Researcher: The starting design is a 63-residue minibinder against 5-formyltetrahydrofolate cyclo-ligase from Bacteroidia.

Target sequence: MKSMAVVEKKRALRKEIAGYKRLMTQEAKHAECMICVKEIEEAEAFLESKIILAYWPLYDEIDLRPLILKWHPEKTFLLPQVAGEKLELRYFKGEDSLVPQGKYGIMEPRTEIFTKYDKVDLVLVPGLAFDHLGYRLGRGAGYYDKLLPKLYKAVKIGVGFRFQMVKEVPVEPHDEVLDIVIVPK

Starting binder: MEEELTEEEIKDTLKSFAQEYKNLVETGKATEETIFEFEKRLFVFLSENQVNPQMAISFMKQQ

Co-folded model of the target and the binder:
Amino acid sequence: MKSMAVVEKKRALRKEIAGYKRLMTQEAKHAECMICVKEIEEAEAFLESKIILAYWPLYDEIDLRPLILKWHPEKTFLLPQVAGEKLELRYFKGEDSLVPQGKYGIMEPRTEIFTKYDKVDLVLVPGLAFDHLGYRLGRGAGYYDKLLPKLYKAVKIGVGFRFQMVKEVPVEPHDEVLDIVIVPK
Amino acid sequence: MEEELTEEEIKDTLKSFAQEYKNLVETGKATEETIFEFEKRLFVFLSENQVNPQMAISFMKQQ
């Protein structure tokens, strides 16, 4: 049973983050995305990884497309696809393997399912907020909370805009802890 | 204490977003800047109200 105090703290944090997103400009978004991509590229965990679960960015997420497109020839990228209440992992086979799910910026891989979860070396995880202890506030559906424990060998890196690093994310029992959080300095 | 939007209020707002996008396209006002601002408003609404983006897009597509 969730504490009402935790539920209300999470709600307040979601509204605070939404406020910062309203102020985001195209220029600031681009600059922060490029900083994060560079930091990920230079991280030991990325350099050593061969099989990486990334994400195709929603409008309000760090844009990993430059990273994925640059390294796709040398590394295997997987993308999540919502399937009911769970995420499936599917291969990224180039931009031509993605199809739009409507006109509002969501792309889905039309590729085979990857099921060898113990072979994933690195997970790049989006979220609404992160803290310095590695806790993450997600969008609320719990998709990554269900998926991340299955990727137990992977290094888990949260990726976000500077405003998404907060002092404290409200936590519940069994919340997953990320290994690294990358936001622009 | 802030009140959450009801499921009906969320759906009504998503219908408005779908109509706004349709109007931008149909009137020739879908520019890089207007689309950026539209997407910002849509995704801020989704995250603020804990609305799953895939479900929201599916709903809006049917409008």
């Amino acid at each position: 049973m969730k504490s009402m105090a935790v539920v209300e703290k999470k709600r307040a944090l979601r509204k605070e983050i939404a406020g910062y997103k309203r102020l985001m400009t195209q220029e600031a978004k681009h600059a922060e995305c490029m900083i994060c991509v560079k930091e990920i590229e230079e991280a030991e965990a990325f350099l050593e990884s061969k099989i990486i679960l990334a994400y195709w960015p929603l409008y309000d997420e760090i844009d990993l497309r430059p990273l994925i497109l640059k390294w796709h020839p040398e590394k295997t990228f997987l993308l999540p696809q919502v399937a009911g209440e769970k995420l499936e992992l599917r291969y990224f086979k180039g931009e031509d393997s993605l199809v739009p799910q409507g006109k509002y910026g969501i792309m889905e891989p039309r590729t085979e399912i990857f099921t060898k979860y113990d072979k994933v070396d690195l997970v790049l995880v989006p979220g609404l907020a992160f803290d310095h202890l590695g806790y993450r506030l997600g969008r609320g559906a719990g998709y990554y909370d269900k998926l991340l424990p299955k990727l137990y060998k992977a290094v888990k890196i949260g990726v976000g805009f500077r405003f998404q690093m907060v002092k404290e994310v409200p936590v519940e029992p069994h919340d997953e802890v990320l290994d690294i959080v990358i936001v622009p300095k | 204490m802030e009140e959450e939007l009801t499921e009906e209020e969320i759906k009504d707002t998503l219908k408005s977003f779908a109509q706004e996008y349709k109007n931008l396209v149909e009137t020739g006002k879908a520019t890089e800047e207007t689309i950026f601002e539209f997407e910002k408003r849509l995704f801020v609404f989704l995250s603020e109200n804990q609305v799953n983006p895939q479900m929201a897009i599916s709903f809006m597509k049917q409008q």

How does it sit?

Modeller: Mainly on its second and third helices. In helix 2, Phe36, Glu39, Lys40 and Phe43 gather around the target's Tyr59, while Val44 and Glu48 lie against the target helix bearing Ala18 and Arg22. From helix 3, Ile57 and Met60 meet the target's Tyr104. All structures and binding effects here are model predictions, with no measurement behind them.

Researcher: What does the swap K61A in helix 3 do?

Modeller: It is predicted to strengthen binding, and this mutant becomes the parent, on which later swaps are made. Lys61 has no stable contact, whereas alanine grazes the target's Gly102 and Tyr104. A small, helix-friendly side chain may sit more easily beside that loop.

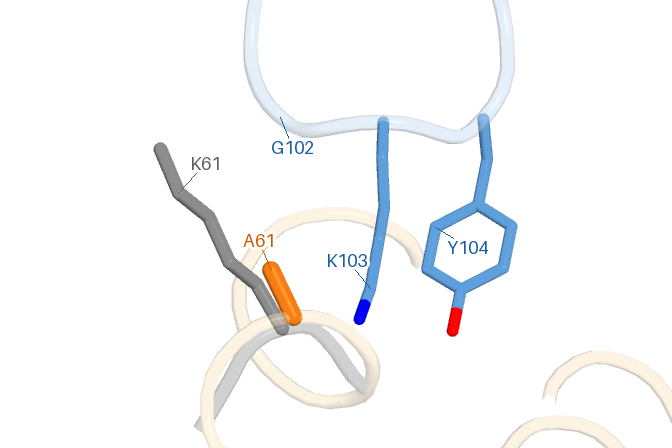
K61A beside target Gly102, Lys103 and Tyr104, with the old side chain gray, the new one orange and target residues blue. These views use one predicted model apiece and draw its polar contacts as dashes; the text counts only contacts that most of the models share.

Researcher: And S47T, in helix 2?

Modeller: Predicted binding is improved, so Thr47 joins the parent. Like serine, it hydrogen-bonds to the target's Lys21 and touches Leu128, but it also reaches Ala18. The extra methyl probably fills spare room, although the binder's Gln50 loses its hydrogen bond to target Arg14.

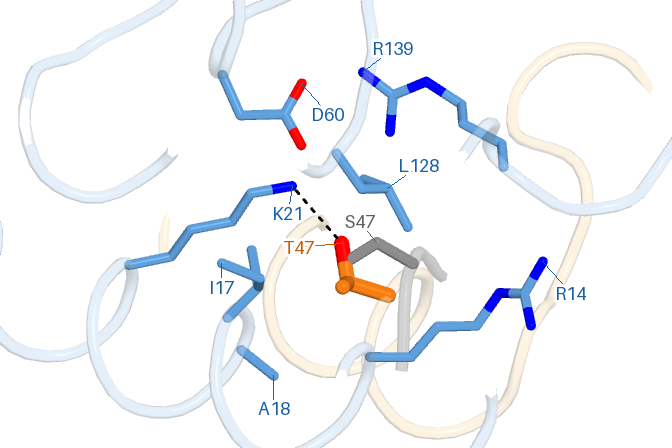
S47T among target Ala18, Lys21 and Leu128.

Researcher: What about F36W in helix 2, with Q50A and N52D in the following loop?

Modeller: This mutant is predicted to bind better, and all three swaps carry forward. Trp36 keeps the target's Thr25, Gln26 and Tyr59 and extends to Lys29. Ala50 still touches target Arg14. Where Asn52 only brushed the target's Ala141 and Tyr143, aspartate settles against both and hydrogen-bonds to the tyrosine. No single swap can take the credit.

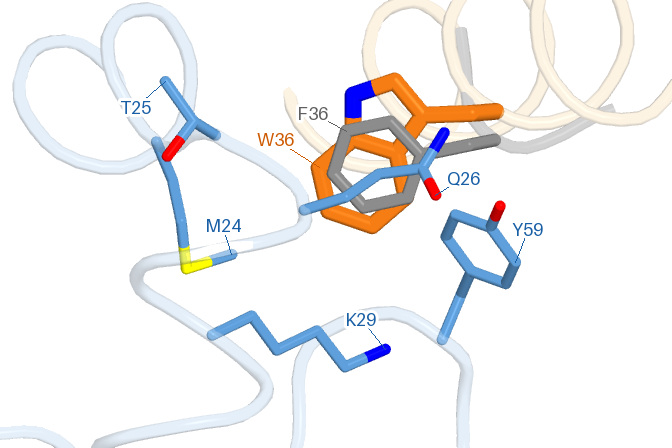
F36W with target Thr25, Gln26, Lys29 and Tyr59.

Researcher: How do E32Y, K40R and D52E fare together?

Modeller: The modelled interaction gets much weaker, so the parent stays. Tyr32 loses a faint contact with target Gln26. Lys40 hydrogen-bonds to the target backbone at Arg22 and Met24, but arginine keeps only the Arg22 bond. Glu52 no longer bonds to target Tyr143. The charges at 40 and 52 are preserved, so shape may be the trouble.

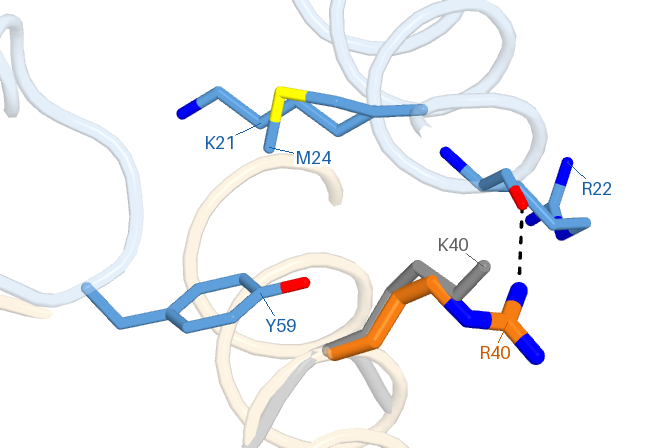
K40R near target Arg22, Met24 and Tyr59.

Researcher: What happens with E39P?

Modeller: It is predicted to diminish binding sharply and is dropped. Both side chains touch the target's Tyr59, so that contact doesn't explain it. Proline lacks a backbone NH and probably strains helix 2, which carries much of the interface.

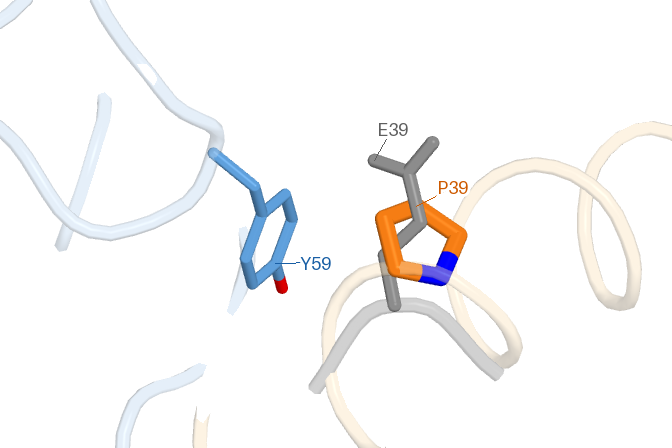
E39P beside target Tyr59.

Researcher: Suppose E32Y comes with D52I and A61S.

Modeller: Predicted binding is about unchanged, and the parent stands. Tyr32 now rests on target Gln26, while Ser61 only skims Tyr104. Ile52 gives up target Tyr143 but lies against Arg139, Gly140 and Ala141. The Tyr143 hydrogen bond therefore looks replaceable, though gains and losses could be cancelling.

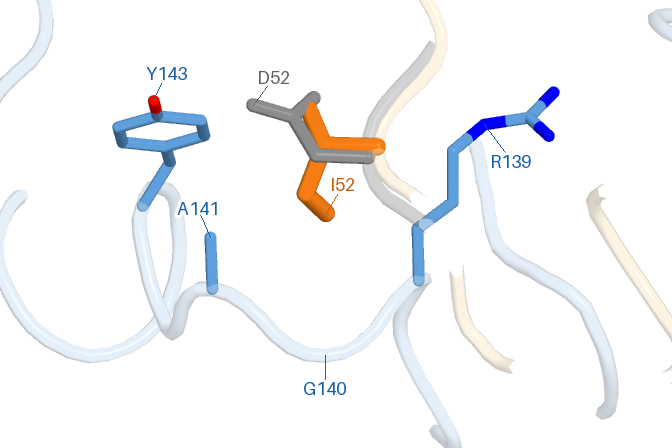
D52I with target Arg139, Gly140, Ala141 and Tyr143.

Researcher: And E2D near the N-terminus, with T47D and Q54R?

Modeller: That mutant is predicted to bind far worse and is set aside. Asp2 loses the salt bridge to target Lys15. Asp47 gains bridges to the target's Lys21 and Arg139, but leaves Ala18 and sits near the negative Asp60. Arg54 forfeits glutamine's hydrogen bonds to target Gln101 and Glu108 and approaches the positive Arg139. Repulsion may outweigh the new bridges, though the swaps can't be separated.

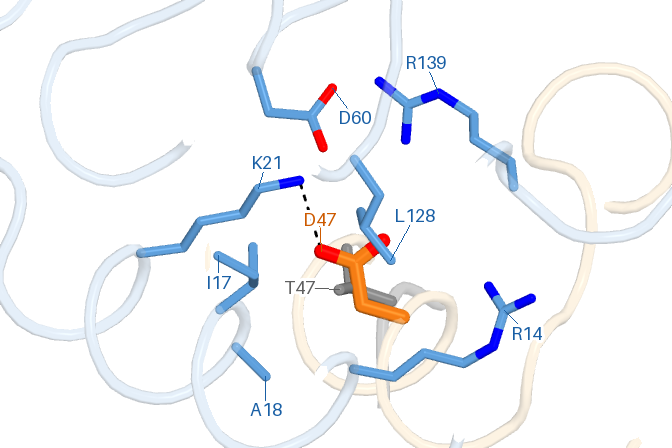
T47D among target Lys21, Asp60, Leu128 and Arg139.

Researcher: What about Q54H alone, in helix 3?

Modeller: Predicted binding is essentially the same, so Gln54 remains. Histidine keeps the target's Val82 but loses Ile106 and the hydrogen bonds to Gln101 and Glu108. Those bonds apparently add little.

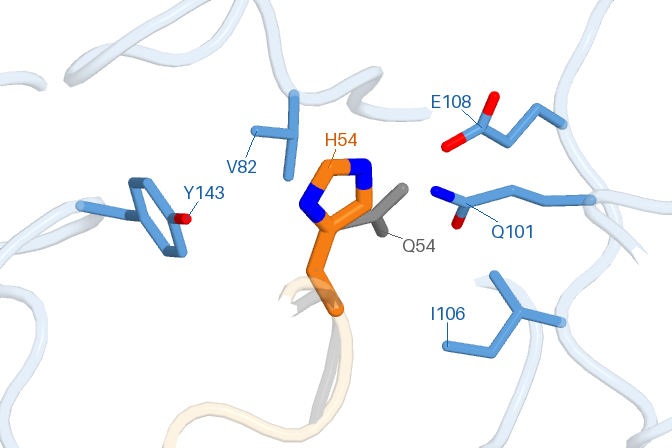
Q54H near target Val82, Gln101, Ile106 and Glu108.

Researcher: How does K40W do?

Modeller: It is predicted to weaken binding greatly, and Lys40 is kept. Tryptophan spreads across the target's Lys21, Met24, Lys29, Tyr59 and Asp60 and bonds to the Lys21 backbone, but the bonds to Arg22 and Met24 vanish. The binder's Trp36 also loses target Lys29. A slim, charged lysine probably suits the backbone carbonyls at this helix end better than a bulky ring.

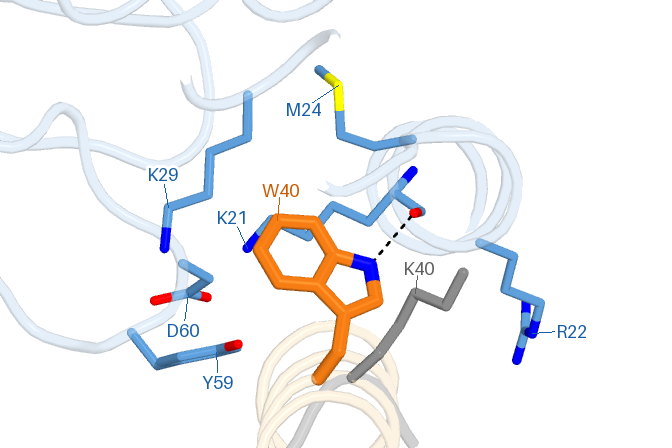
K40W with target Lys21, Arg22, Met24, Lys29, Tyr59 and Asp60.

Researcher: And F38W, also in helix 2?

Modeller: The modelled interaction holds roughly steady, so it isn't adopted. Tryptophan reaches the target's Tyr104, which Phe38 doesn't reliably touch in the parent. The binder's Ala61 loses that same tyrosine, perhaps making this an even trade.

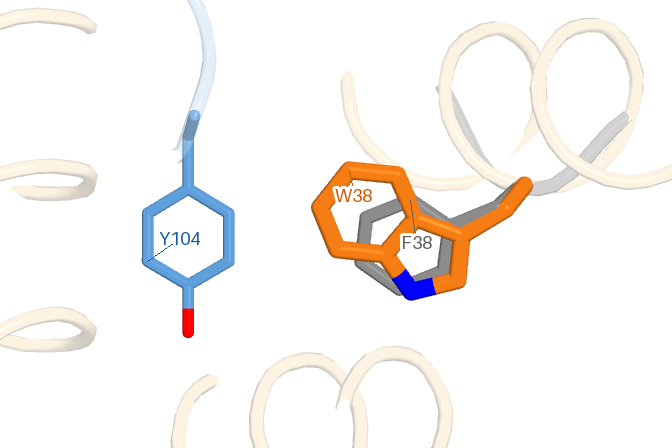
F38W beside target Tyr104.

Researcher: What does K22D do in helix 1?

Modeller: Predicted binding hardly moves, and the parent is retained. The binder's Lys22 has no lasting contact, while aspartate forms a salt bridge with target Lys103. Such pairs often gain little when water competes for both charges.

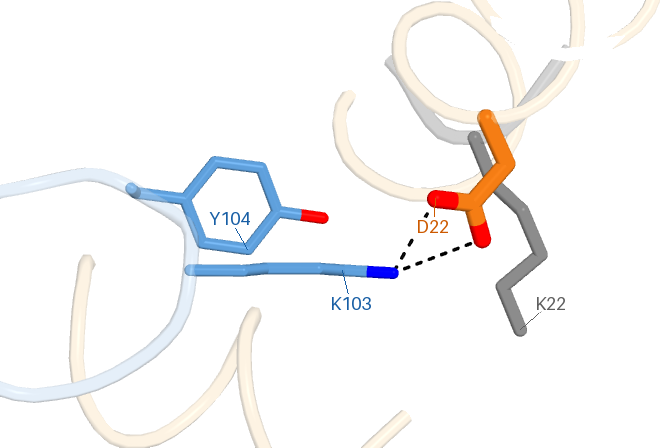
K22D near target Lys103 and Tyr104.

Researcher: What about E39L, E48W and I57N together?

Modeller: Predicted binding is greatly reduced, and none is kept. The mutant has no trustworthy placement, so its contacts are unknown. In the parent, Glu39 touches target Tyr59, Glu48 pairs with target Arg22, and Ile57 lies against target Tyr104 and Ile106. Losing the acid at 48 or making 57 polar could each hurt.

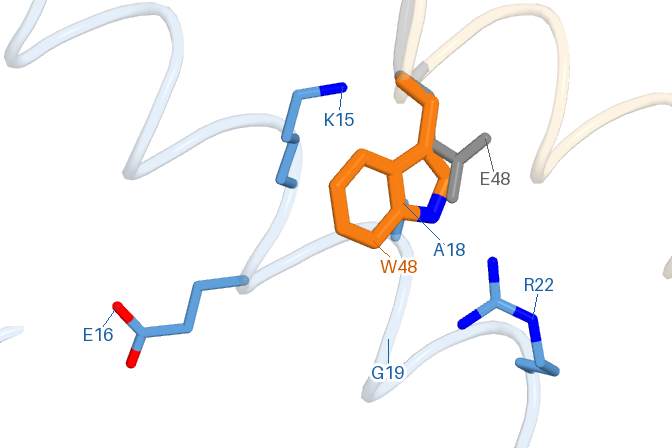
E48W, with the mutant laid onto the parent's pose, near target Lys15, Ala18 and Arg22.

Researcher: And M60Q, in helix 3?

Modeller: The mutant is predicted to bind much worse, so Met60 stays. Glutamine still touches the target's Tyr104 and adds Lys103, but the binder's Ile57 loses Tyr104, and Asp52 loses its bond to target Tyr143. A polar amide probably suits the aromatic ring less well than methionine, unsettling the neighbours.

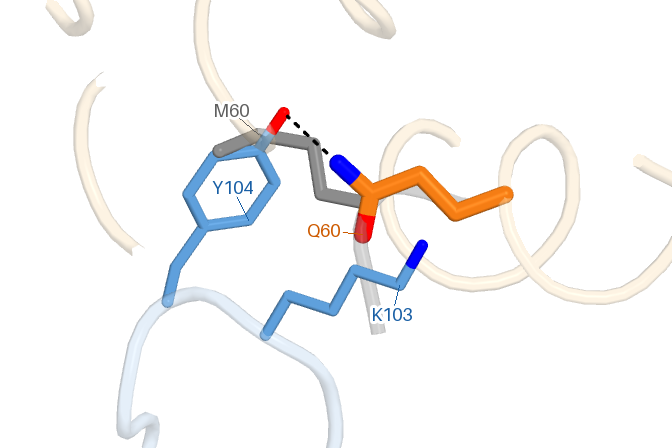
M60Q, with the parent laid onto the mutant's pose, beside target Lys103 and Tyr104.

Researcher: How about I57L by itself?

Modeller: Predicted binding is effectively unchanged, leaving Ile57 in place. Leucine meets the same target residues, Tyr104 and Ile106, so either hydrophobic shape seems to fit.

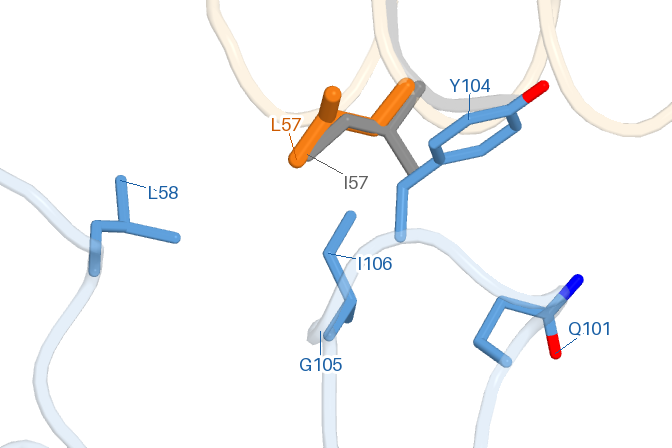
I57L with target Tyr104 and Ile106.

Researcher: What comes of E4T, E32T and F43Y?

Modeller: Together they are predicted to weaken binding and are not carried forward. Thr4 loses glutamate's salt bridge to target Arg11. Thr32, like Glu32, merely brushes target Gln26. Tyr43 keeps the target's Leu58, Tyr59 and Asp60. The lost bridge is the visible cost, but the other swaps may contribute.

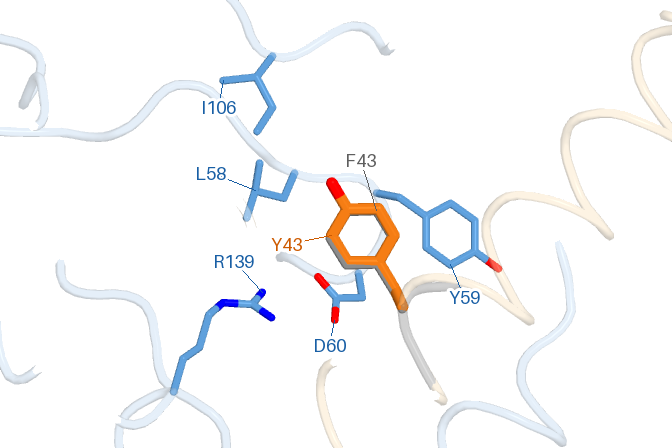
F43Y among target Leu58, Tyr59 and Asp60.

Researcher: And Q62E, near the C-terminus?

Modeller: The modelled interaction is about as strong as before, so the parent holds. Neither side chain has a steady target contact. The binder's Glu2 loses its bridge to target Lys15 and Ser58 gains a hydrogen bond to target Gln101, with no evident net effect.

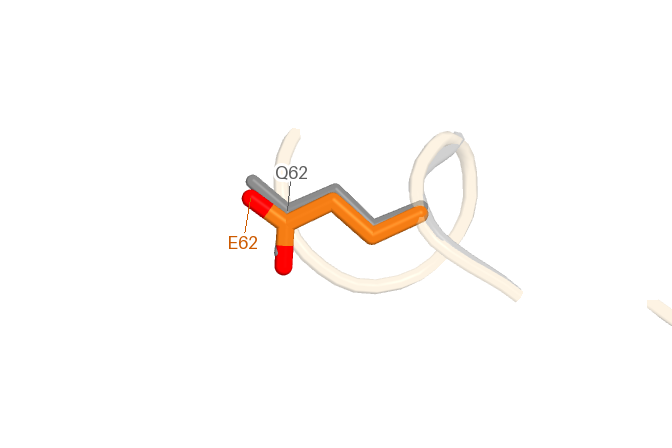
Q62E, with no target residue close enough to draw.

Researcher: What does E32Q do, in helix 2?

Modeller: It leaves predicted binding much the same and isn't taken up. Glutamine turns a glancing contact with target Gln26 into a hydrogen bond, probably too peripheral to matter.

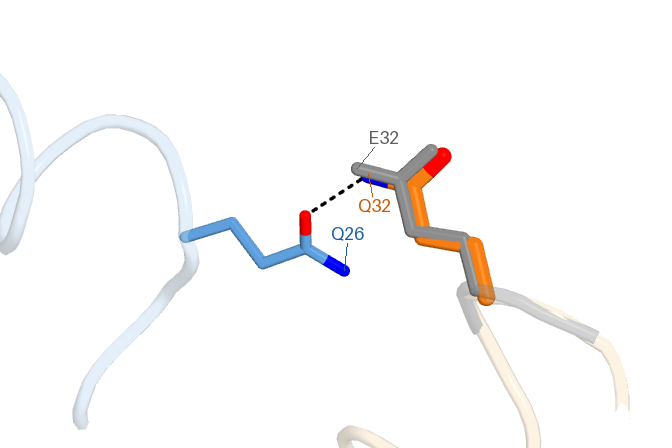
E32Q beside target Gln26.

Researcher: And E32V?

Modeller: That swap is predicted to diminish binding, so Glu32 stays. Valine grazes target Gln26 just as glutamate does, so the contacts offer no explanation. A side chain branched next to the backbone may suit this helical position poorly, which would also fit the Thr32 mutant.

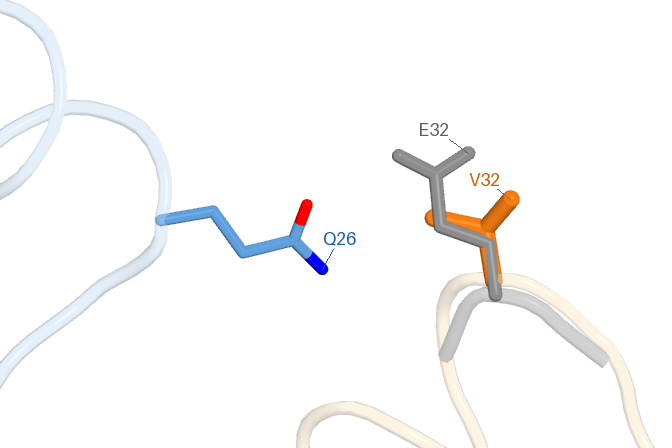
E32V beside target Gln26.

Researcher: Which design is best overall?

Modeller: The one carrying F36W, S47T, Q50A, N52D and K61A. It is predicted to bind far better than the start, with a confidently modelled interface.

Final sequence: MEEELTEEEIKDTLKSFAQEYKNLVETGKATEETIWEFEKRLFVFLTENAVDPQMAISFMAQQ

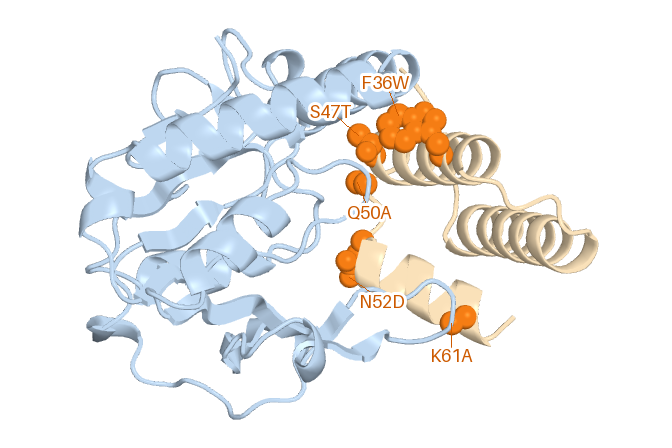
The final complex, with the target pale blue, the binder pale orange and side chains that differ from the start as orange spheres.

Researcher: So what does this target want from a binder?

Modeller: The predictions favor an intact helix 2, with aromatics at 36 and 43 around the target's Tyr59, lysine at 40 for the backbone of Arg22 and Met24, and threonine at 47 between Ala18, Lys21 and Leu128. In helix 3 they favor methionine at 60, isoleucine or leucine at 57 and a small alanine at 61, all against the target's Tyr104.

The best design also has Ala50, Asp52, and glutamates at 4 and 48 facing target Arg11 and Arg22, though none is tested alone. Extra contacts from 22, 32 or 38 bring no predicted gain. The predictions argue against proline at 39, bulk at 40, glutamine at 60, valine at 32 and, less certainly, charges at 47 or 54 that sit near like charges on the target.